User: The target is a DUF1149 family protein from Bombilactobacillus: MKVAKGPIVVQSYHYDLVDPDSEIRTNLQVQVQDYEDSEQQSEGKMIQIMTPFGIHPEKAPFAISGLIGQVIQFPDWKPDEPLQLNAEQMQELSQPLVEQIQIITYQLTAMTLDHGYQLDFQPTTGEKQKPDHQ

The starting nanobody, numbered sequentially along its chain, is: EVQLVESGGGLVQAGGSLRLSCAASGFTFSDYFMGWYRQAPGKQRVVVASILINGHTQYPDSVKGRFTISRDNAKNTVYLQMNSLKPEDTAVYYCAKFSFFGYDSDVHWGQGTQVTVSS

Here is the predicted structure of the unmutated complex.
Amino acid sequence: MKVAKGPIVVQSYHYDLVDPDSEIRTNLQVQVQDYEDSEQQSEGKMIQIMTPFGIHPEKAPFAISGLIGQVIQFPDWKPDEPLQLNAEQMQELSQPLVEQIQIITYQLTAMTLDHGYQLDFQPTTGEKQKPDHQ
Amino acid sequence: EVQLVESGGGLVQAGGSLRLSCAASGFTFSDYFMGWYRQAPGKQRVVVASILINGHTQYPDSVKGRFTISRDNAKNTVYLQMNSLKPEDTAVYYCAKFSFFGYDSDVHWGQGTQVTVSS
């Protein structure tokens, strides 16, 4: 599938010091919607991927939250064509956004804490991602 | 079983306001992001508001400044205040429960409530 990608946009990123034992839950959701702008329709179907996140790594002295996104264009699809992406395609398109969150967090924590935190998360199905607080 | 029950839809004139409510049950409400989606006739279902567990909210440009999502964890309820309504806002509005780490078919939807904005 041919795609053209706009810039990754960090619309917000919040870093807060927290009690390491706090019960803040980790959440991340990949959302897709049509991106419509009457001046941009000539080059194919456009979507916006939006990824709200809120992450507290186990026992970490910090939590992060925010919104990261990217506009994607499909040159081979007509602008009004229904979006039909399977789970594998969604994972491939969202992976750069997840990686950007990991990079920002590692760099920030390496600068301000006693070591960089390499976040290790991936989207899954179901409700099994409740980390043990020990 | 996850259950989401929307209410508060109806017919309203352009420029008017409506407040939608969603009663949630069957899960630990305070652990999850919640949202509102809408589906206009012939269009795909799209997000119009999200609320994180820390209370931060997010909106697409088409509704930013007019729509406000809020949640009451004590009542297991999420709300959508819609102001300055336009005919383009006519749609079925759905409450949504997100997954912890998801983007697939495990988003749970309510049955929806119709909002109709007349010019």
């Amino acid at each position: 599938m041919k795609v053209a990608k706009g810039p990754i946009v960090v619309q917000s990123y919040h870093y807060d010091l927290v009690d390491p034992d706090s019960e803040i839950r980790t959440n991340l959701q990949v959302q897709v919607q049509d991106y419509e702008d009457s001046e941009q329709q000539s080059e194919g179907k456009m979507i916006q991927i939006m990824t709200p996140f809120g992450i507290h790594p186990e026992k970490a002295p910090f939590a992060i939250s925010g919104l990261i996104g990217q506009v994607i264009q499909f040159p081979d699809w007509k602008p009004d064509e229904p979006l039909q992406l399977n789970a594998e395609q969604m994972q491939e398109l969202s992976q750069p956004l997840v990686e950007q969150i990991q990079i920002i967090t590692y760099q920030l924590t390496a600068m301000t804490l006693d070591h960089g935190y390499q976040l290790d998360f991936q989207p899954t199905t179901g409700e099994k991602q409740k980390p043990d607080h020990q | 079983e996850v259950q989401l029950v929307e209410s508060g839809g109806g017919l309203v004139q352009a420029g008017g306001s409506l407040r939608l409510s969603c009663a949630a049950s069957g899960f630990t409400f305070s652990d999850y992001f919640m949202g509102w989606y809408r589906q206009a006739p012939g269009k795909q279902r799209v997000v119009v508001a999200s609320i994180l567990i820390n209370g931060h909210t997010q909106y697409p440009d088409s509704v930013k400044g007019r729509f406000t999502i809020s949640r009451d964890n004590a009542k297991n309820t999420v709300y959508l205040q819609m102001n300055s309504l336009k005919p383009e806002d006519t749609a079925v509005y759905y409450c949504a429960k997100f997954s912890f780490f998801g983007y697939d078919s495990d988003v749970h939807w309510g049955q929806g409530t119709q909002v109709t904005v007349s010019s």

Expert: All structures and binding outcomes here are computational predictions, and none has been measured.

User: What does D104F do in the binder's CDR3?

Expert: The variant ranks worse. D104 has no steady target contact in the starting model, and phenylalanine leaves the binder without a reliable pose, so the contacts don't explain the drop.

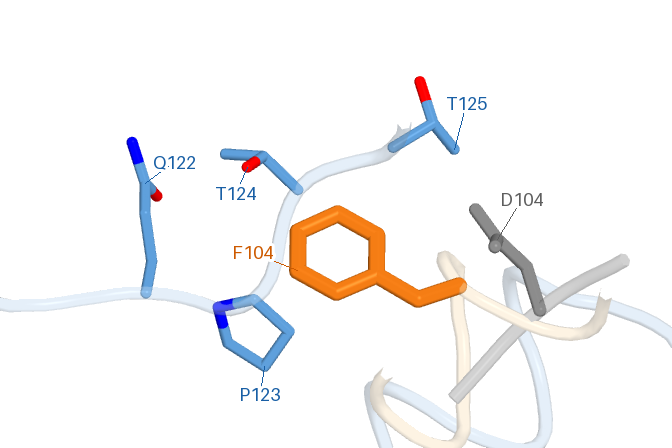
D104F is overlaid on the earlier pose near target Q122, P123 and T124, with the old side chain gray, the new one orange and target residues blue. In every panel, a dashed line is a polar contact in that particular model; the discussion ignores those that don't recur across predictions.

User: And D104Y?

Expert: Predicted affinity falls here too. No convincing pose emerges, which suggests that an aromatic ring, even with a hydroxyl, is a poor substitute for the small, charged aspartate.

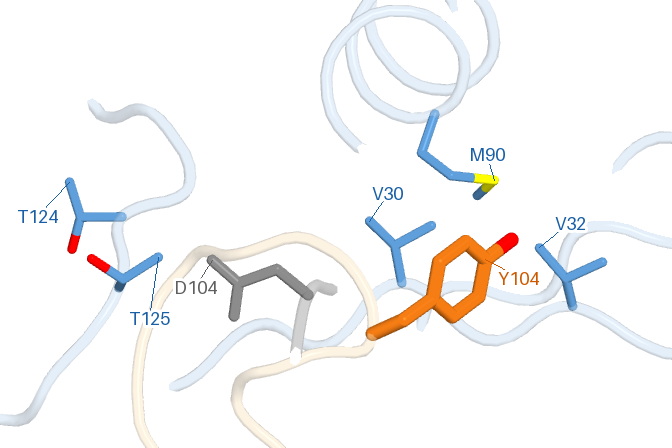
D104Y is overlaid on the earlier pose near target V30, V32 and M90.

User: What about Y32N in CDR1?

Expert: The predicted effect is negative. Y32 only grazes target N27, yet with asparagine the binder's placement is uncertain. The ring may help support its own loop.

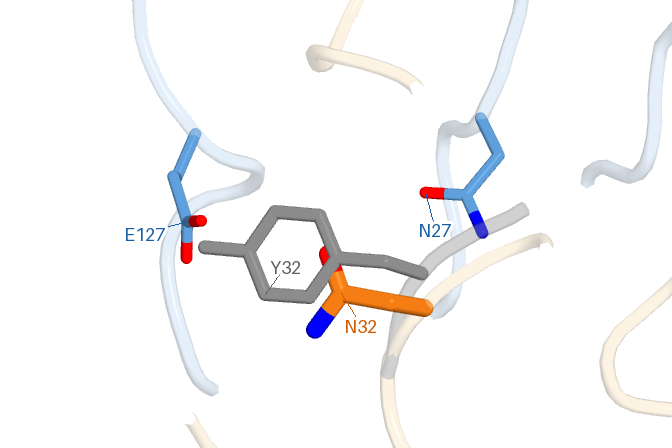
Y32N is shown with target N27 and E127.

User: How does I53T in CDR2 fare?

Expert: It ranks better and becomes the working design. Isoleucine rests against target R25, whereas threonine just brushes R25 and N27, and binder framework residue V47 gains a contact with target Q33. A smaller, polar side chain may suit these polar neighbors better.

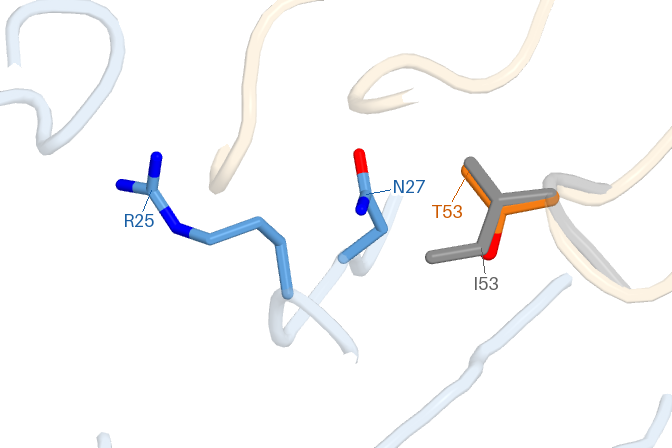
I53T appears beside target R25 and N27.

User: What happens with Q58R in CDR2?

Expert: Predicted affinity falls sharply. Q58 hydrogen-bonds to the backbone of target G66 and lies against L67, while arginine yields no dependable pose. Its longer, charged side chain probably cannot reproduce that fit.

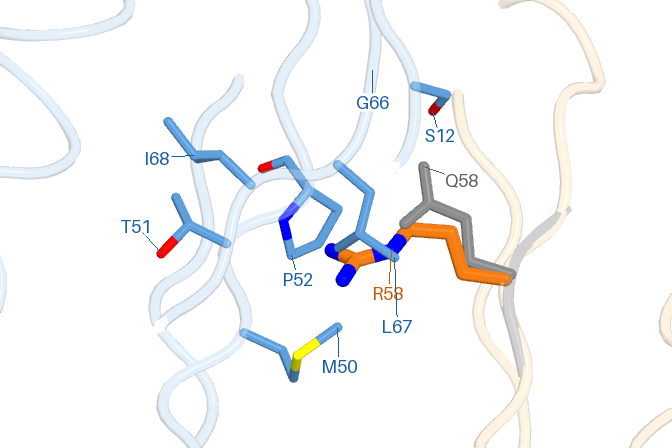
Q58R is overlaid on the earlier pose near target P52, G66 and L67.

User: And N54D, in the same loop?

Expert: The predicted effect is positive, so the working design now carries I53T/N54D. Both side chains hydrogen-bond to target S65, and binder V47 loses its contact with target Q33. The similarly shaped but charged aspartate may accept a stronger hydrogen bond from the serine.

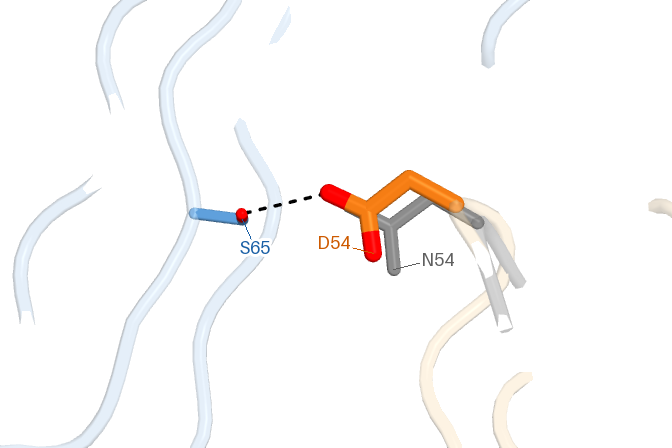
N54D is shown with target S65.

User: What does D104G do on that background?

Expert: It ranks far worse. In the working design, D104 makes a backbone hydrogen bond with target V30, leans on Q31 and hydrogen-bonds to the backbone of V32. Glycine keeps only the V30 bond. The missing side chain and a looser loop probably outweigh a new contact between binder Y103 and target Q91.

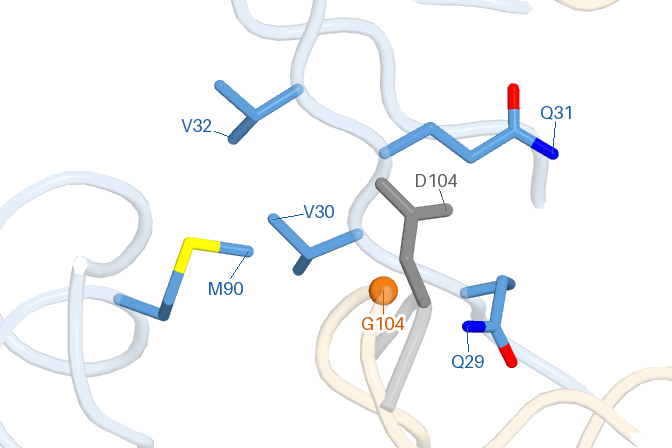
D104G appears alongside target V30, Q31 and V32.

User: How about F100L in CDR3?

Expert: Predicted affinity falls. Leucine preserves the backbone hydrogen bond with target L28 but gives up the ring's contacts with R25 and Q129. Binder D31 also stops nestling against R25 and sits near the like charge of target E23. A new hydrogen bond from binder S99 to target Q29 apparently cannot compensate.

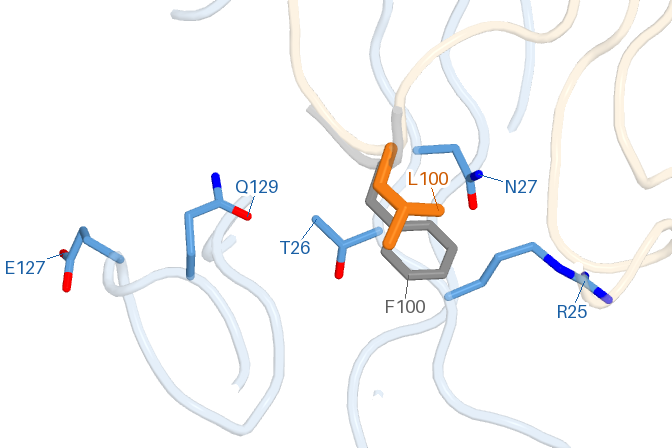
F100L is shown with target R25, N27 and Q129.

User: What does H56Y do in CDR2?

Expert: The predicted effect is strongly negative. Histidine and tyrosine both sit against target H14, so the contacts offer no explanation. The larger ring may fit less comfortably.

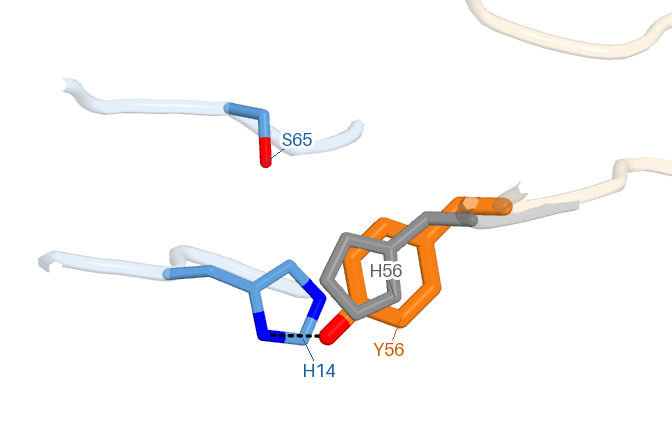
H56Y appears near target H14 and S65.

User: And S99A in CDR3?

Expert: Predicted affinity rises, making I53T/N54D/S99A the working design. Serine lightly touches target N27, L28, Q29 and E127, and alanine keeps all but the last. Binder Y103 also gains a contact with target Q91. The hydroxyl seems dispensable, and removing it may help the loop settle.

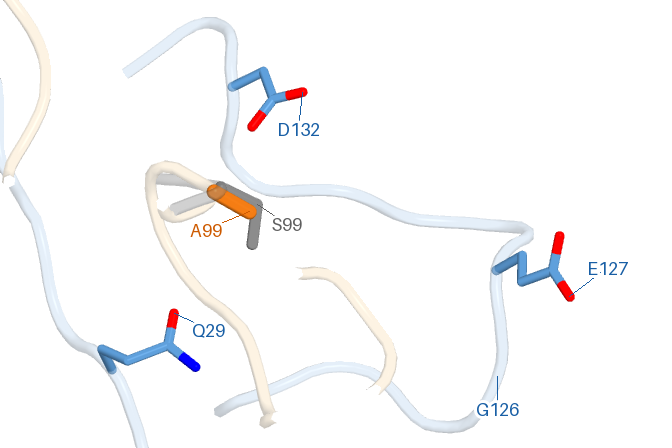
S99A is shown with target Q29 and E127.

User: How does D104S compare with that design?

Expert: It ranks far worse. Serine retains the backbone bond with target V30 but loses aspartate's contacts with Q31 and V32. Binder V47 and S50 also let go of target Q31. New contacts form from binder V47 to target Q33, H56 to target S65 and F98 to target Q31, but they do not appear to replace what aspartate provides.

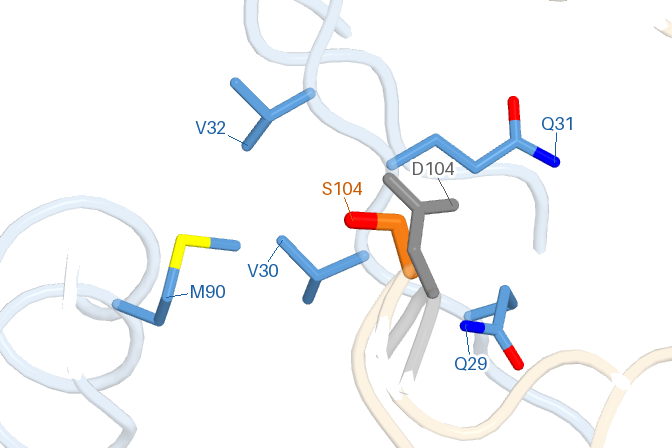
D104S appears beside target V30, Q31 and V32.

User: What about L52N in CDR2?

Expert: Predicted affinity falls steeply. L52 only skims target P52, F53, S65 and G66, and asparagine keeps just the first two. The pose shifts, and binder D54, Q58 and D104 lose their hydrogen bonds to target S65, G66 and V30, respectively. Leucine may therefore position other residues despite its own faint contacts.

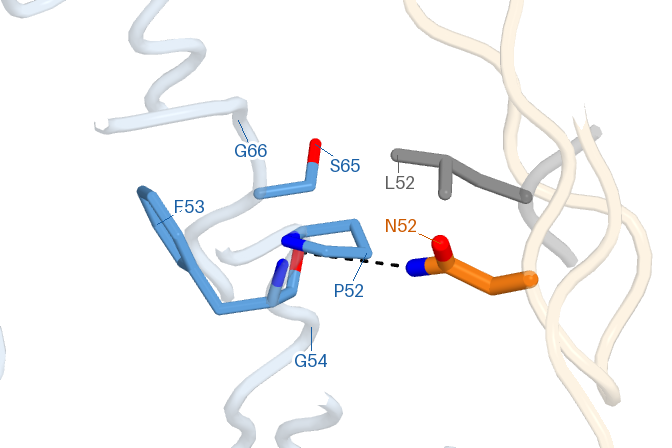
L52N is shown with target P52, F53, S65 and G66.

User: What does H56Y do with S99A present?

Expert: Again it ranks far worse. This time the binder moves, and histidine's close contact with target H14 becomes a glancing one, consistent with tyrosine fitting poorly.

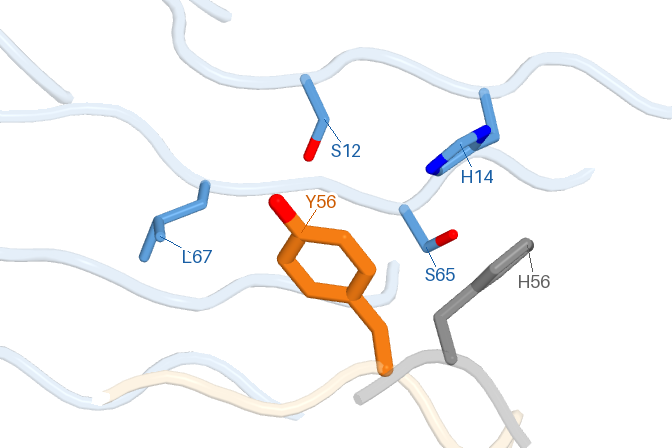
H56Y appears among target S12, H14, S65 and L67.

User: And F100Y?

Expert: The change has a large negative predicted effect. Tyrosine keeps the backbone bond with target L28 but lies against Q129 instead of R25. The pose shifts, and binder V46 loses target Q33. As with leucine, losing the R25 contact may be part of the cost.

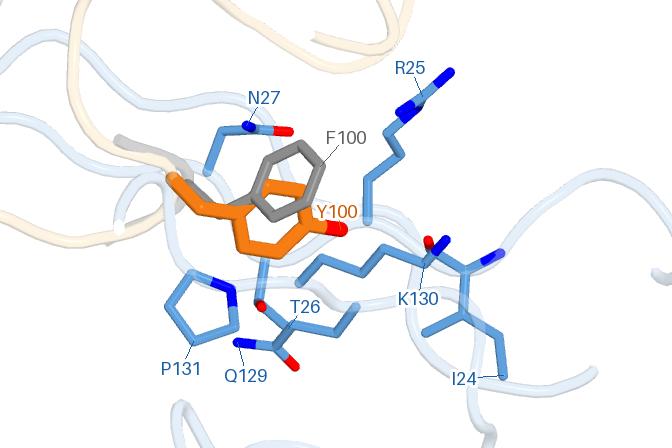
F100Y is shown near target R25 and Q129.

User: What happens with Y103K in CDR3?

Expert: The variant ranks far worse. Y103 contacts target V30, M90, Q91 and P123, and its backbone hydrogen-bonds to Q29. With lysine, the binder cannot be placed reliably. A flexible, charged side chain probably suits this largely nonpolar patch poorly.

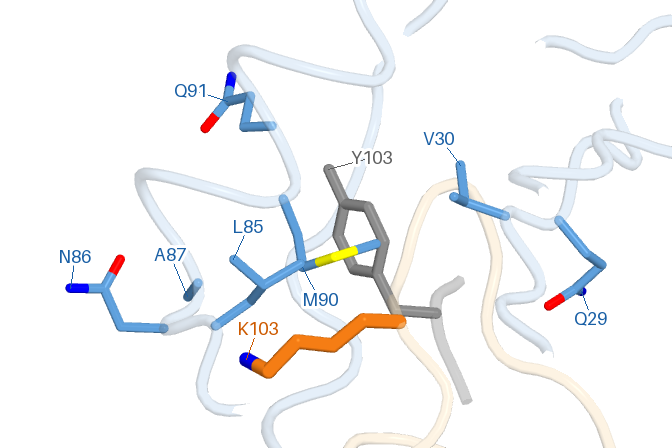
Y103K appears with target Q29, V30, M90 and Q91.

User: How does H56S fare?

Expert: Predicted affinity falls a long way. Histidine rests on target H14, while serine gives no trustworthy pose. Together with tyrosine, this suggests the position needs something close to histidine's size and chemistry.

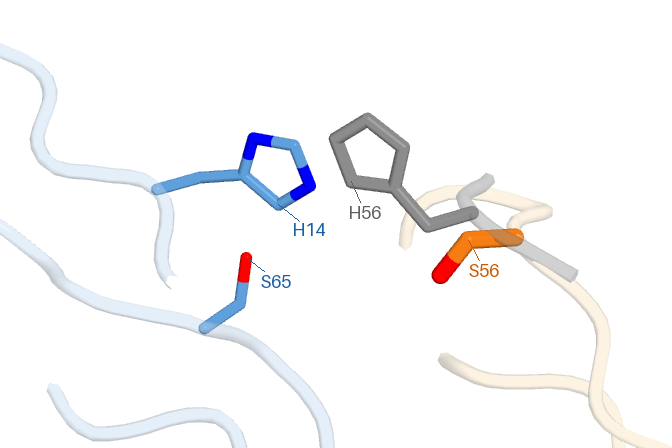
H56S is shown beside target H14 and S65.

User: And L52K?

Expert: The predicted effect is strongly negative. Leucine's light contacts around target P52 and F53 give way to an uncertain pose. Like asparagine, lysine may disturb a position that needs a nonpolar side chain.

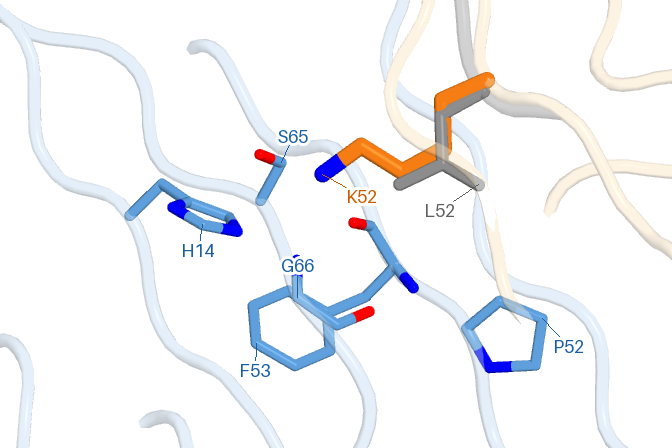
L52K is overlaid on the earlier pose near target P52, F53, S65 and G66.

User: Which design ranks best overall?

Expert: I53T/N54D/S99A, which ranks far better than the start, with moderate confidence in its predicted interface. Its sequence is: EVQLVESGGGLVQAGGSLRLSCAASGFTFSDYFMGWYRQAPGKQRVVVASILTDGHTQYPDSVKGRFTISRDNAKNTVYLQMNSLKPEDTAVYYCAKFAFFGYDSDVHWGQGTQVTVSS

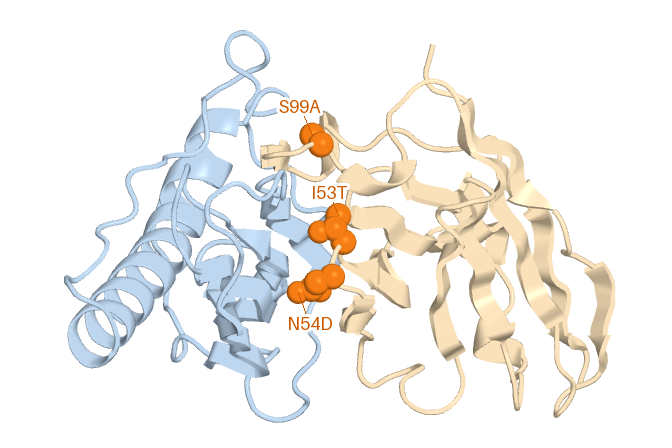
The final complex shows the target in pale blue and the binder in pale orange, with the I53T/N54D/S99A side chains as orange spheres.

User: What does this target want from a binder?

Expert: The predictions favor a CDR3 whose backbone pairs with target L28 and V30 through F100, G102 and D104. Around that pairing, they favor phenylalanine at 100 against target R25, tyrosine at 103 on the patch around target M90, and aspartate at 104 reaching the backbone of target V32.

In CDR2, they favor nonpolar L52, small polar T53, D54 bonding to target S65, H56 against target H14, and Q58 bonding to the backbone of target G66. At CDR3 position 99, alanine is preferred to serine.

Other modelled contacts go untested, including binder D31's salt bridge with target R25, the aromatic contacts of binder F33, F98 and F101, and framework V46 and V47 against target Q33 and Q31.

The predictions argue against replacing D104, resizing H56 or F100, shrinking Y32, making position 52 polar, or putting positive charge at 52, 58 or 103. The changes they reward are modest ones that leave the main contacts in place.